Biochemist: The target is the curli assembly protein CsgC from Cupriavidus: MQADINLQAWLESHAGNGMTTIVAYVSAARETDLQYDIRLRNSGQGSSSAVAQSGMVHVGQNQPSQVSTMTVTPVRGGKCEVGLTLREGNAVVGQYTLDCSAK

The starting nanobody, numbered sequentially along its chain, is: QVQLQESGGGLVQPGGSLRLSCAASGGFIRTVQMNWVRQAPGEGREWVSSITWKPDTTFYADSVKGRFTIARDNVKNTLYLLMDSLKSDDTAVYYCAKYMVDPPSGWRYHWGQGTQVTVSS

This is the structural model for those sequences.
Amino acid sequence: MQADINLQAWLESHAGNGMTTIVAYVSAARETDLQYDIRLRNSGQGSSSAVAQSGMVHVGQNQPSQVSTMTVTPVRGGKCEVGLTLREGNAVVGQYTLDCSAK
Amino acid sequence: QVQLQESGGGLVQPGGSLRLSCAASGGFIRTVQMNWVRQAPGEGREWVSSITWKPDTTFYADSVKGRFTIARDNVKNTLYLLMDSLKSDDTAVYYCAKYMVDPPSGWRYHWGQGTQVTVSS
């Protein structure tokens, strides 16, 4: 029986200097190294932007781990989404669509 | 290569306080997430606290929340753990640790030799 990874992912946003910084975090119930692919899409008012990053993150047992930091210009009434795919080796262990839209 | 050296441990009575330090050399700690982990005799490593970068956000394990404070002095390139209201369950070797990318093969969790904290009456 394999240990349950119990993977969680979330965003925090921080406003400043007319920009919004979006920080993605992950945590797991067991220590692991994860490959991540992350894509932010920010659109509205006839404009759009996208950020894509990939890499590795080490996650200690129950340790919140900073994956990525992305900076966007806020769009009032617009849509911002982060897609996050996490792999342990070749196996996908998490896929998330997370809201980063301004309110 | 970044070198990490923990210090400030010792023997303390329950309810006491200690400040742990982690001096870093060979690289800056202001641009990475820094962590404190601990290991009690006969047990695995337990995450204690973290401080991120850009922005500096702090996280604490439930077992230490409200009692421990993590801090980073970017000028001195030193990480601290301020421990108050110490209990016998806090007895452990404490390590500071950073997550390091080691291309092309992956990742290395880098930590020092540790400092012993013993809480006994």

Structural biologist: Every structure and outcome here is a computed prediction, not an experimental measurement.

Biochemist: What does N35S do in the binder's CDR1?

Structural biologist: Predicted affinity decreases sharply. N35 both hydrogen-bonds to the target's Q63 and rests against it. Serine may be too short to do both, though the variant has no reliable pose to show this.

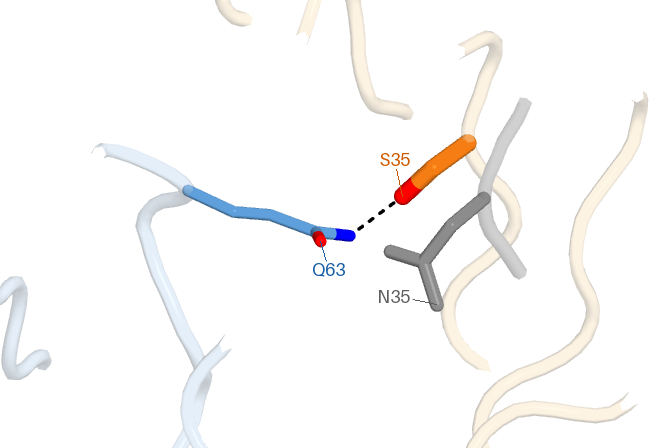
N35S beside target Q63, with the old side chain gray, the new one orange and target residues blue. Each close-up shows one of several predicted models, with close polar atoms joined by dashes; the text goes by what most predictions agree on, which may be fewer bonds.

Biochemist: And S50V, in CDR2?

Structural biologist: It is predicted to bind more weakly than the start. S50 only grazes the target's Q63 and P64. With valine the binding geometry is uncertain; a branched, nonpolar group may sit poorly at this polar edge.

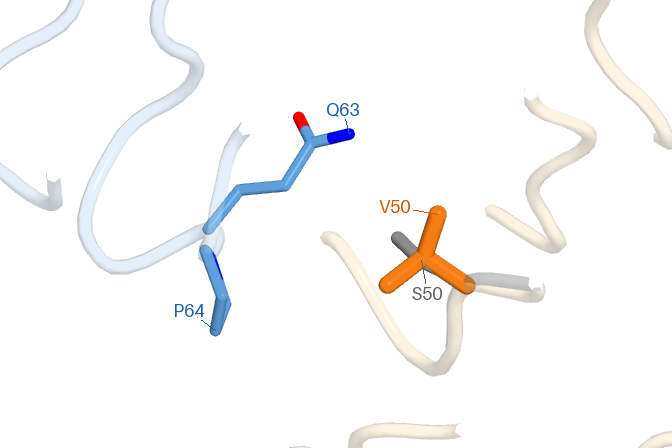
S50V with target Q63 and P64.

Biochemist: What about T52W in the same loop?

Structural biologist: Predicted affinity decreases. T52 lies against the target's Q66, and tryptophan leaves no dependable model of the complex. Its large, rigid ring may be hard to accommodate there.

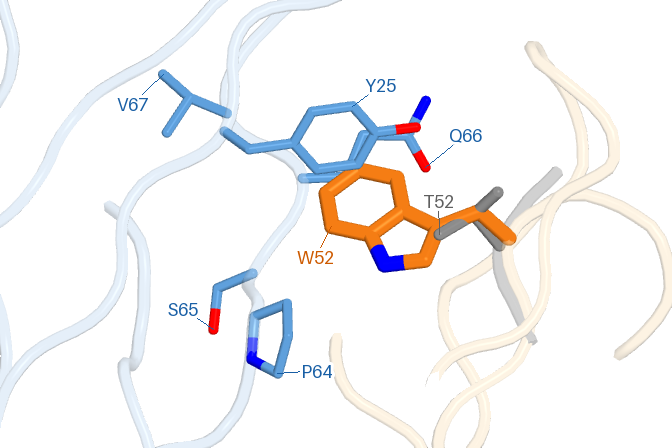
T52W overlaid on the earlier pose, with target Y25 and P64 through V67.

Biochemist: How does T52R/W107F fare, spanning CDR2 and CDR3?

Structural biologist: It is predicted to bind far worse. The replacements alter the side chains that meet the target's Q66 and M56, respectively, and their new contacts are uncertain. This variant cannot tell us which is responsible.

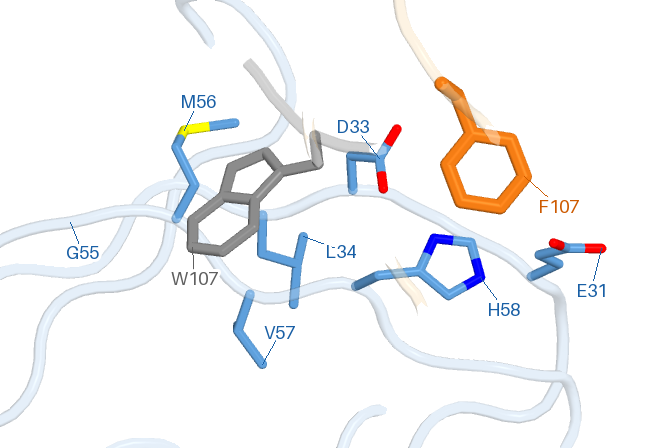
W107F overlaid on the earlier pose, with target residues including M56, V57 and H58.

Biochemist: What happens with Y99L, in CDR3?

Structural biologist: There is a large decrease in predicted affinity. Y99 lies along M56, V57 and H58 on a target strand. The variant cannot be placed reliably, but leucine plausibly lacks the broad, flat surface needed to cover that stretch.

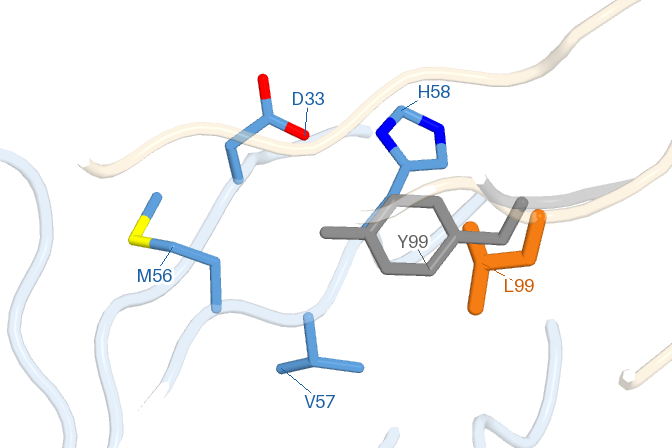
Y99L overlaid on the earlier pose, with target D33, M56, V57 and H58.

Biochemist: And F59M/Y99E?

Structural biologist: This pair is predicted to bind much more weakly, with no clear pose. It removes two aromatic rings: CDR2's F59, against target Y25 and P64, and Y99, along the strand. Burying glutamate's charge could be costly, but the two effects cannot be separated.

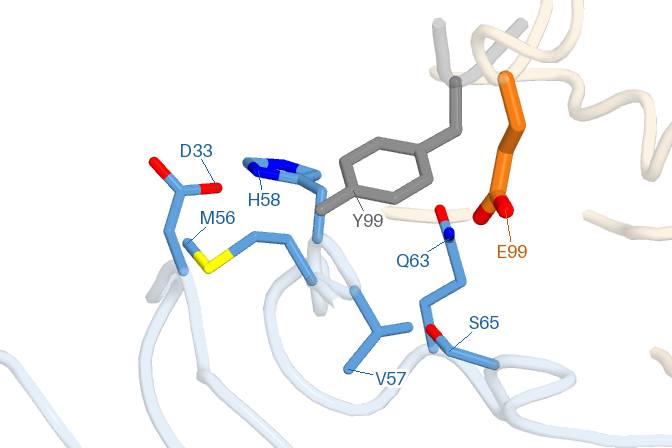
Y99E overlaid on the earlier pose, with target residues including M56, V57 and H58.

Biochemist: What does Y109T do, further along CDR3?

Structural biologist: Predicted affinity is essentially unchanged. Y109 leans on the target's H58 and hydrogen-bonds to its Q63, whereas threonine makes no lasting contact. The tyrosine therefore seems dispensable. The starting design remains the current lead.

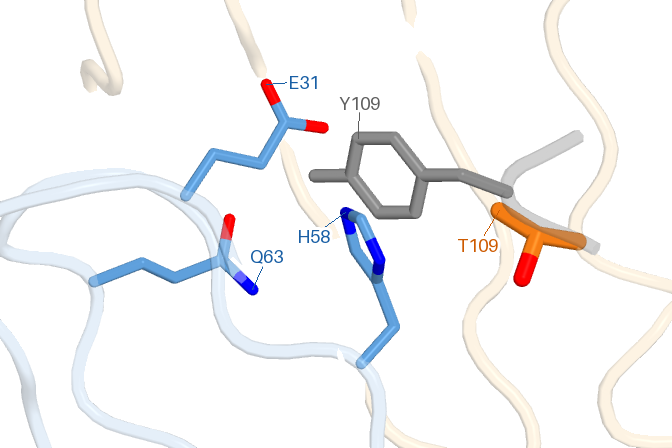
Y109T with target E31, H58 and Q63.

Biochemist: Back in CDR2, what about W53Y?

Structural biologist: It is predicted to bind more tightly and becomes the current lead. Position 53 keeps its backbone hydrogen bond to the target's Q66, and tyrosine also settles against that residue. The smaller ring may fit the glutamine more closely.

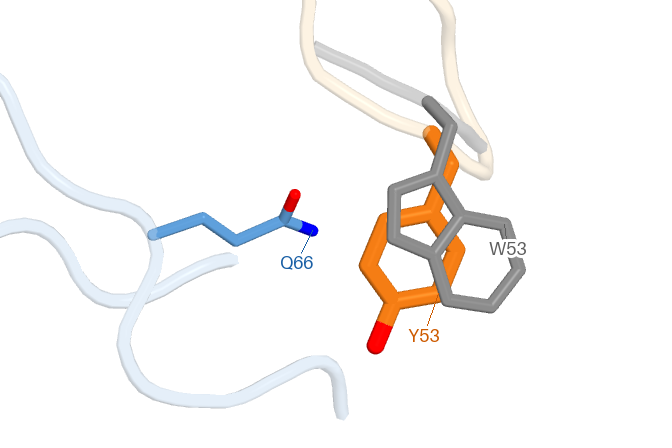
W53Y with target Q66.

Biochemist: With Y53 carried forward, what does P55Q do?

Structural biologist: Predicted affinity decreases steeply. P55, in CDR2, rests on the target's H14, while the glutamine variant has no trustworthy pose. Proline may supply both a compact contact and a restraint on the loop's shape.

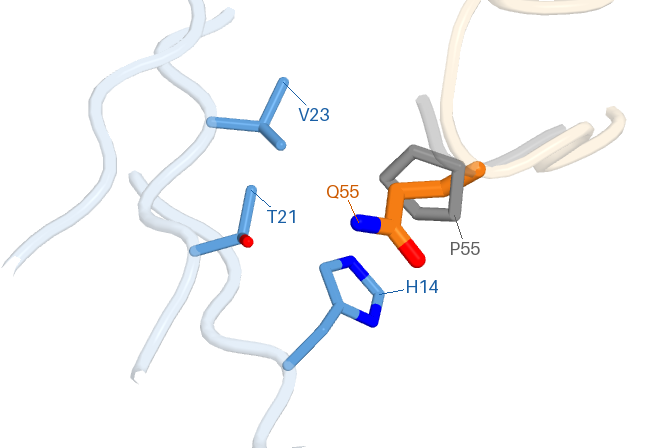
P55Q overlaid on the earlier pose, with target H14, T21 and V23.

Biochemist: How about S50N/W107R?

Structural biologist: That variant is predicted to bind far worse, and its placement is uncertain. Asparagine adds bulk near the target's Q63 and P64, while arginine puts a charge where tryptophan meets the target's nonpolar M56. Either or both could be responsible.

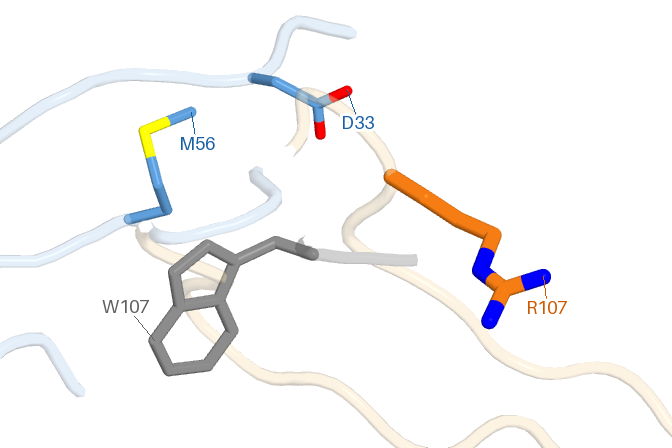
W107R overlaid on the earlier pose, with target D33 and M56.

Biochemist: What is the effect of Y53R?

Structural biologist: A large decrease in predicted affinity. Arginine could in principle keep the backbone hydrogen bond to target Q66, but no convincing pose emerges. That suggests the aromatic side chain matters too.

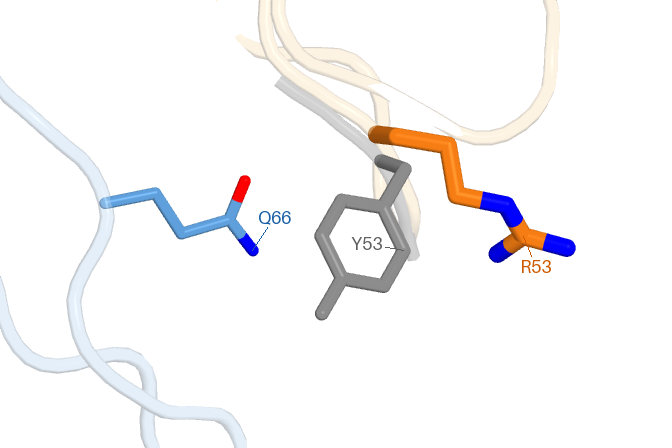
Y53R with target Q66.

Biochemist: And P55S?

Structural biologist: It is predicted to bind much more weakly, again without a settled pose. Both a small and a longer polar residue fall short opposite target H14, which points to proline's ring or rigidity more than size alone.

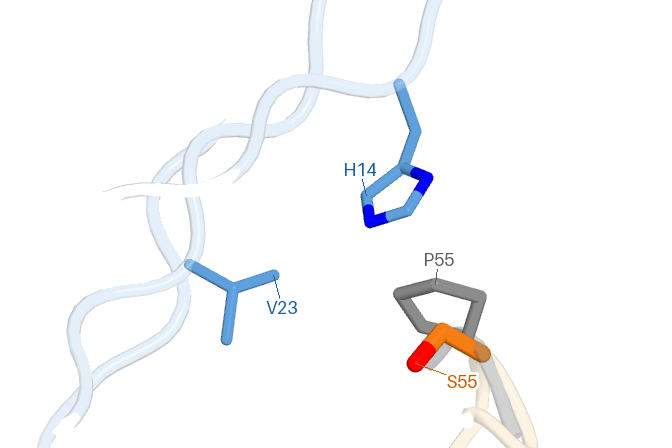
P55S overlaid on the earlier pose, with target H14 and V23.

Biochemist: How does N35S behave alongside Y53?

Structural biologist: Predicted affinity decreases relative to the current lead. Serine keeps the hydrogen bond to the target's Q63 but loses asparagine's packing against it, so that bond alone appears insufficient.

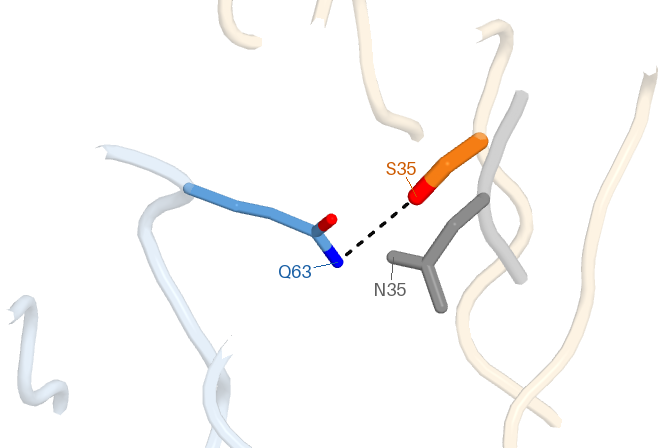
N35S with target Q63.

Biochemist: What about T52R by itself?

Structural biologist: It is predicted to bind far worse, with unresolved contacts. A long, charged side chain seems ill suited to threonine's place beside target Q66. This could explain the earlier T52R/W107F result, though it does not show that W107F is harmless.

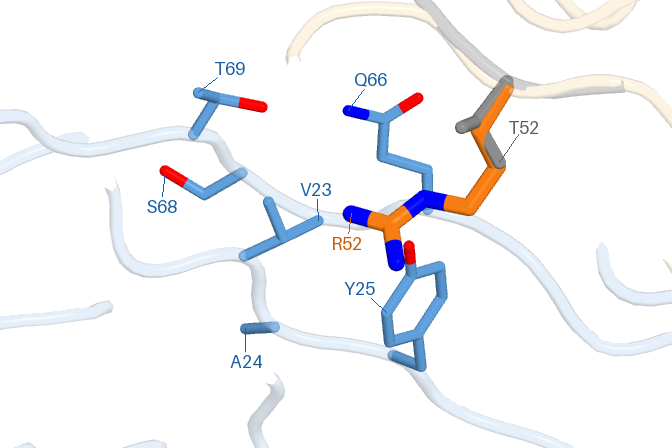
T52R overlaid on the earlier pose, with target residues including V23, Y25 and Q66.

Biochemist: And T52M/W107H?

Structural biologist: Predicted affinity increases, and both replacements join Y53 in the current lead. M52 keeps the contact with target Q66 and also reaches Y25 and P64, whose rings suit a flexible, nonpolar chain. H107 gives up tryptophan's contact with target M56 and finds no stable partner here, while the binder's N35 stops packing against target Q63. Methionine is the more obvious explanation, but no variant isolates it.

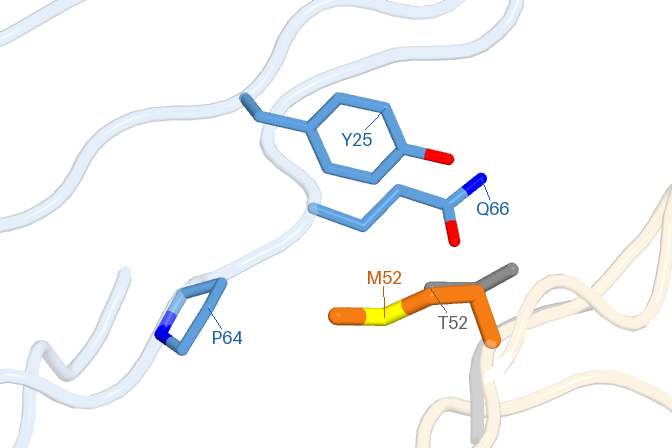
T52M with target Y25, P64 and Q66.

Biochemist: What does Y53V do to that design?

Structural biologist: It is predicted to bind much more weakly, and the complex is poorly defined. Valine is short and branched, and probably cannot cover target Q66 as tyrosine does. Together with Y53R, this suggests a preference for an aromatic ring.

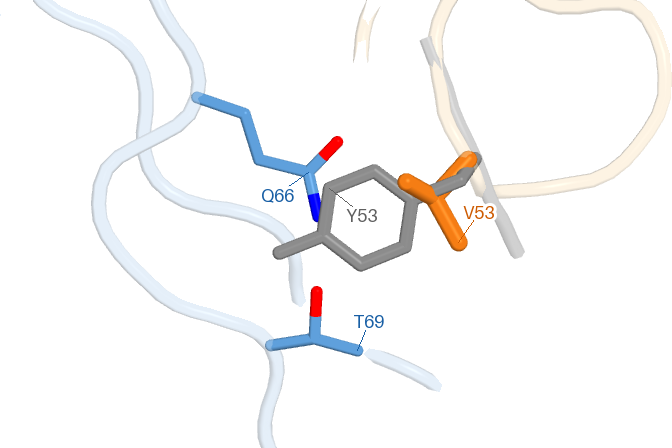
Y53V with target Q66 and T69.

Biochemist: And N35S, now with M52 and H107 present?

Structural biologist: Predicted affinity decreases again. Both asparagine and serine hydrogen-bond to target Q63 here, and the binder's Y99 even gains a hydrogen bond to the backbone of target H58. The contacts do not explain this loss, so lost packing cannot be the whole story for serine.

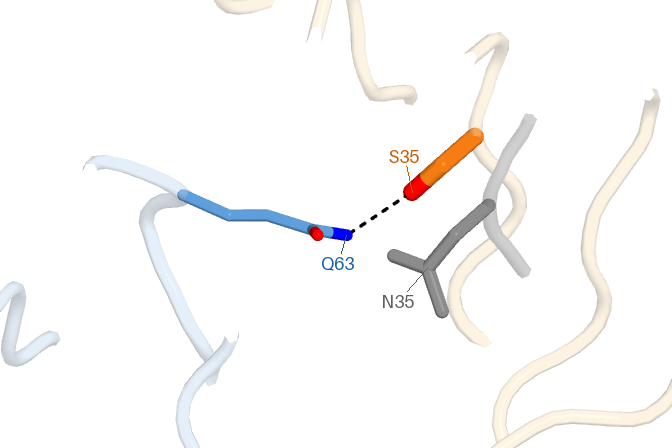
N35S with target Q63.

Biochemist: What about N35F?

Structural biologist: It is predicted to bind far worse. Phenylalanine touches target Q63 but cannot make asparagine's hydrogen bond, and the binder's Q33 loses its bond to the backbone of target P64. There are gains: Q33 meets target Q66, F59 meets target W10, and Y99 bonds to the backbone of target H58. These apparently do not offset putting a bulky, nonpolar ring in a polar site.

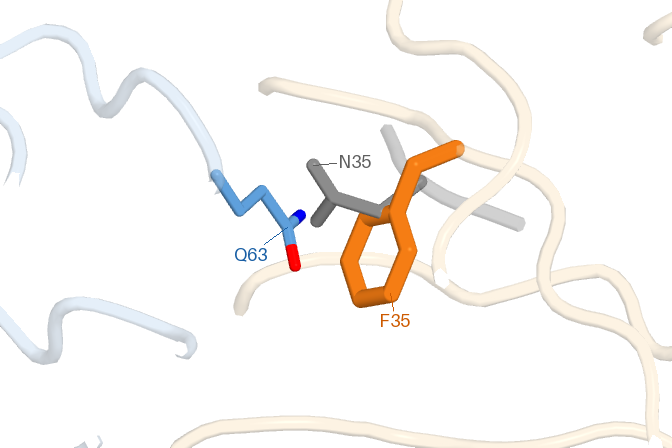
N35F with target Q63.

Biochemist: How does Y109N fare?

Structural biologist: It is predicted to bind more tightly and becomes the current lead. In the preceding lead, Y109 only rests on target H58; asparagine instead hydrogen-bonds to target Q63. The binder's N35 switches from bonding with Q63 to packing against it, while framework W47 gains contact with target N62, and F59 with target W10. A small amide may suit Q63 and let the surrounding interface settle closer.

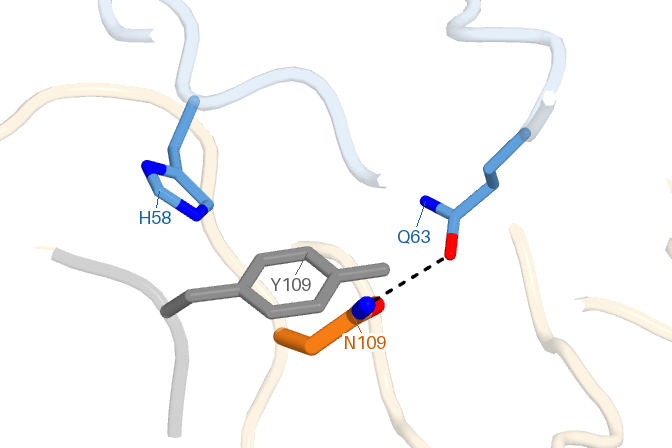
Y109N with target H58 and Q63.

Biochemist: Which design is best overall?

Structural biologist: The one carrying T52M/W53Y/W107H/Y109N, which is predicted to bind far better than the start and has a confidently modelled interface: QVQLQESGGGLVQPGGSLRLSCAASGGFIRTVQMNWVRQAPGEGREWVSSIMYKPDTTFYADSVKGRFTIARDNVKNTLYLLMDSLKSDDTAVYYCAKYMVDPPSGHRNHWGQGTQVTVSS

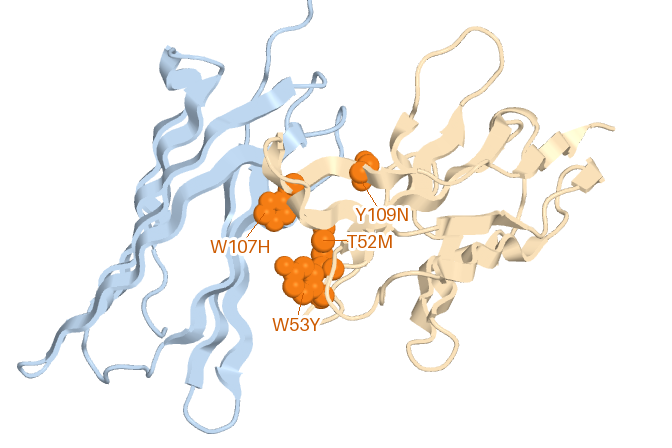
The final complex, with the target pale blue, the binder pale orange and side chains that differ from the start as orange spheres.

Biochemist: So what does this target want from a binder?

Structural biologist: The predictions favor a close fit around the target's N62 to Q66 stretch, mixing polar and nonpolar groups. On the binder, amides suit positions 33, 35 and 109: Q33 bonds to the backbone of target P64 and Q66, while N35 and N109 meet target Q63. Around them, W47, a flexible M52 and the rings of Y53 and F59 cover that stretch and the target's nearby Y25 and W10. Proline is favored at 55, against target H14.

CDR3 holds the target's M56 to H58 strand, with an aromatic residue preferred at 99. In the final model, Y99 contacts target V57 and S65 and bonds to the H58 backbone. H107 now pairs backbone to backbone with target M56 and H58 and touches V57, and the binder's R108 rests against H58.

The predictions disfavor serine or phenylalanine at binder position 35, valine at 50, and arginine or tryptophan at 52. They also argue against giving up the aromatic rings at 53 and 99 or the proline at 55.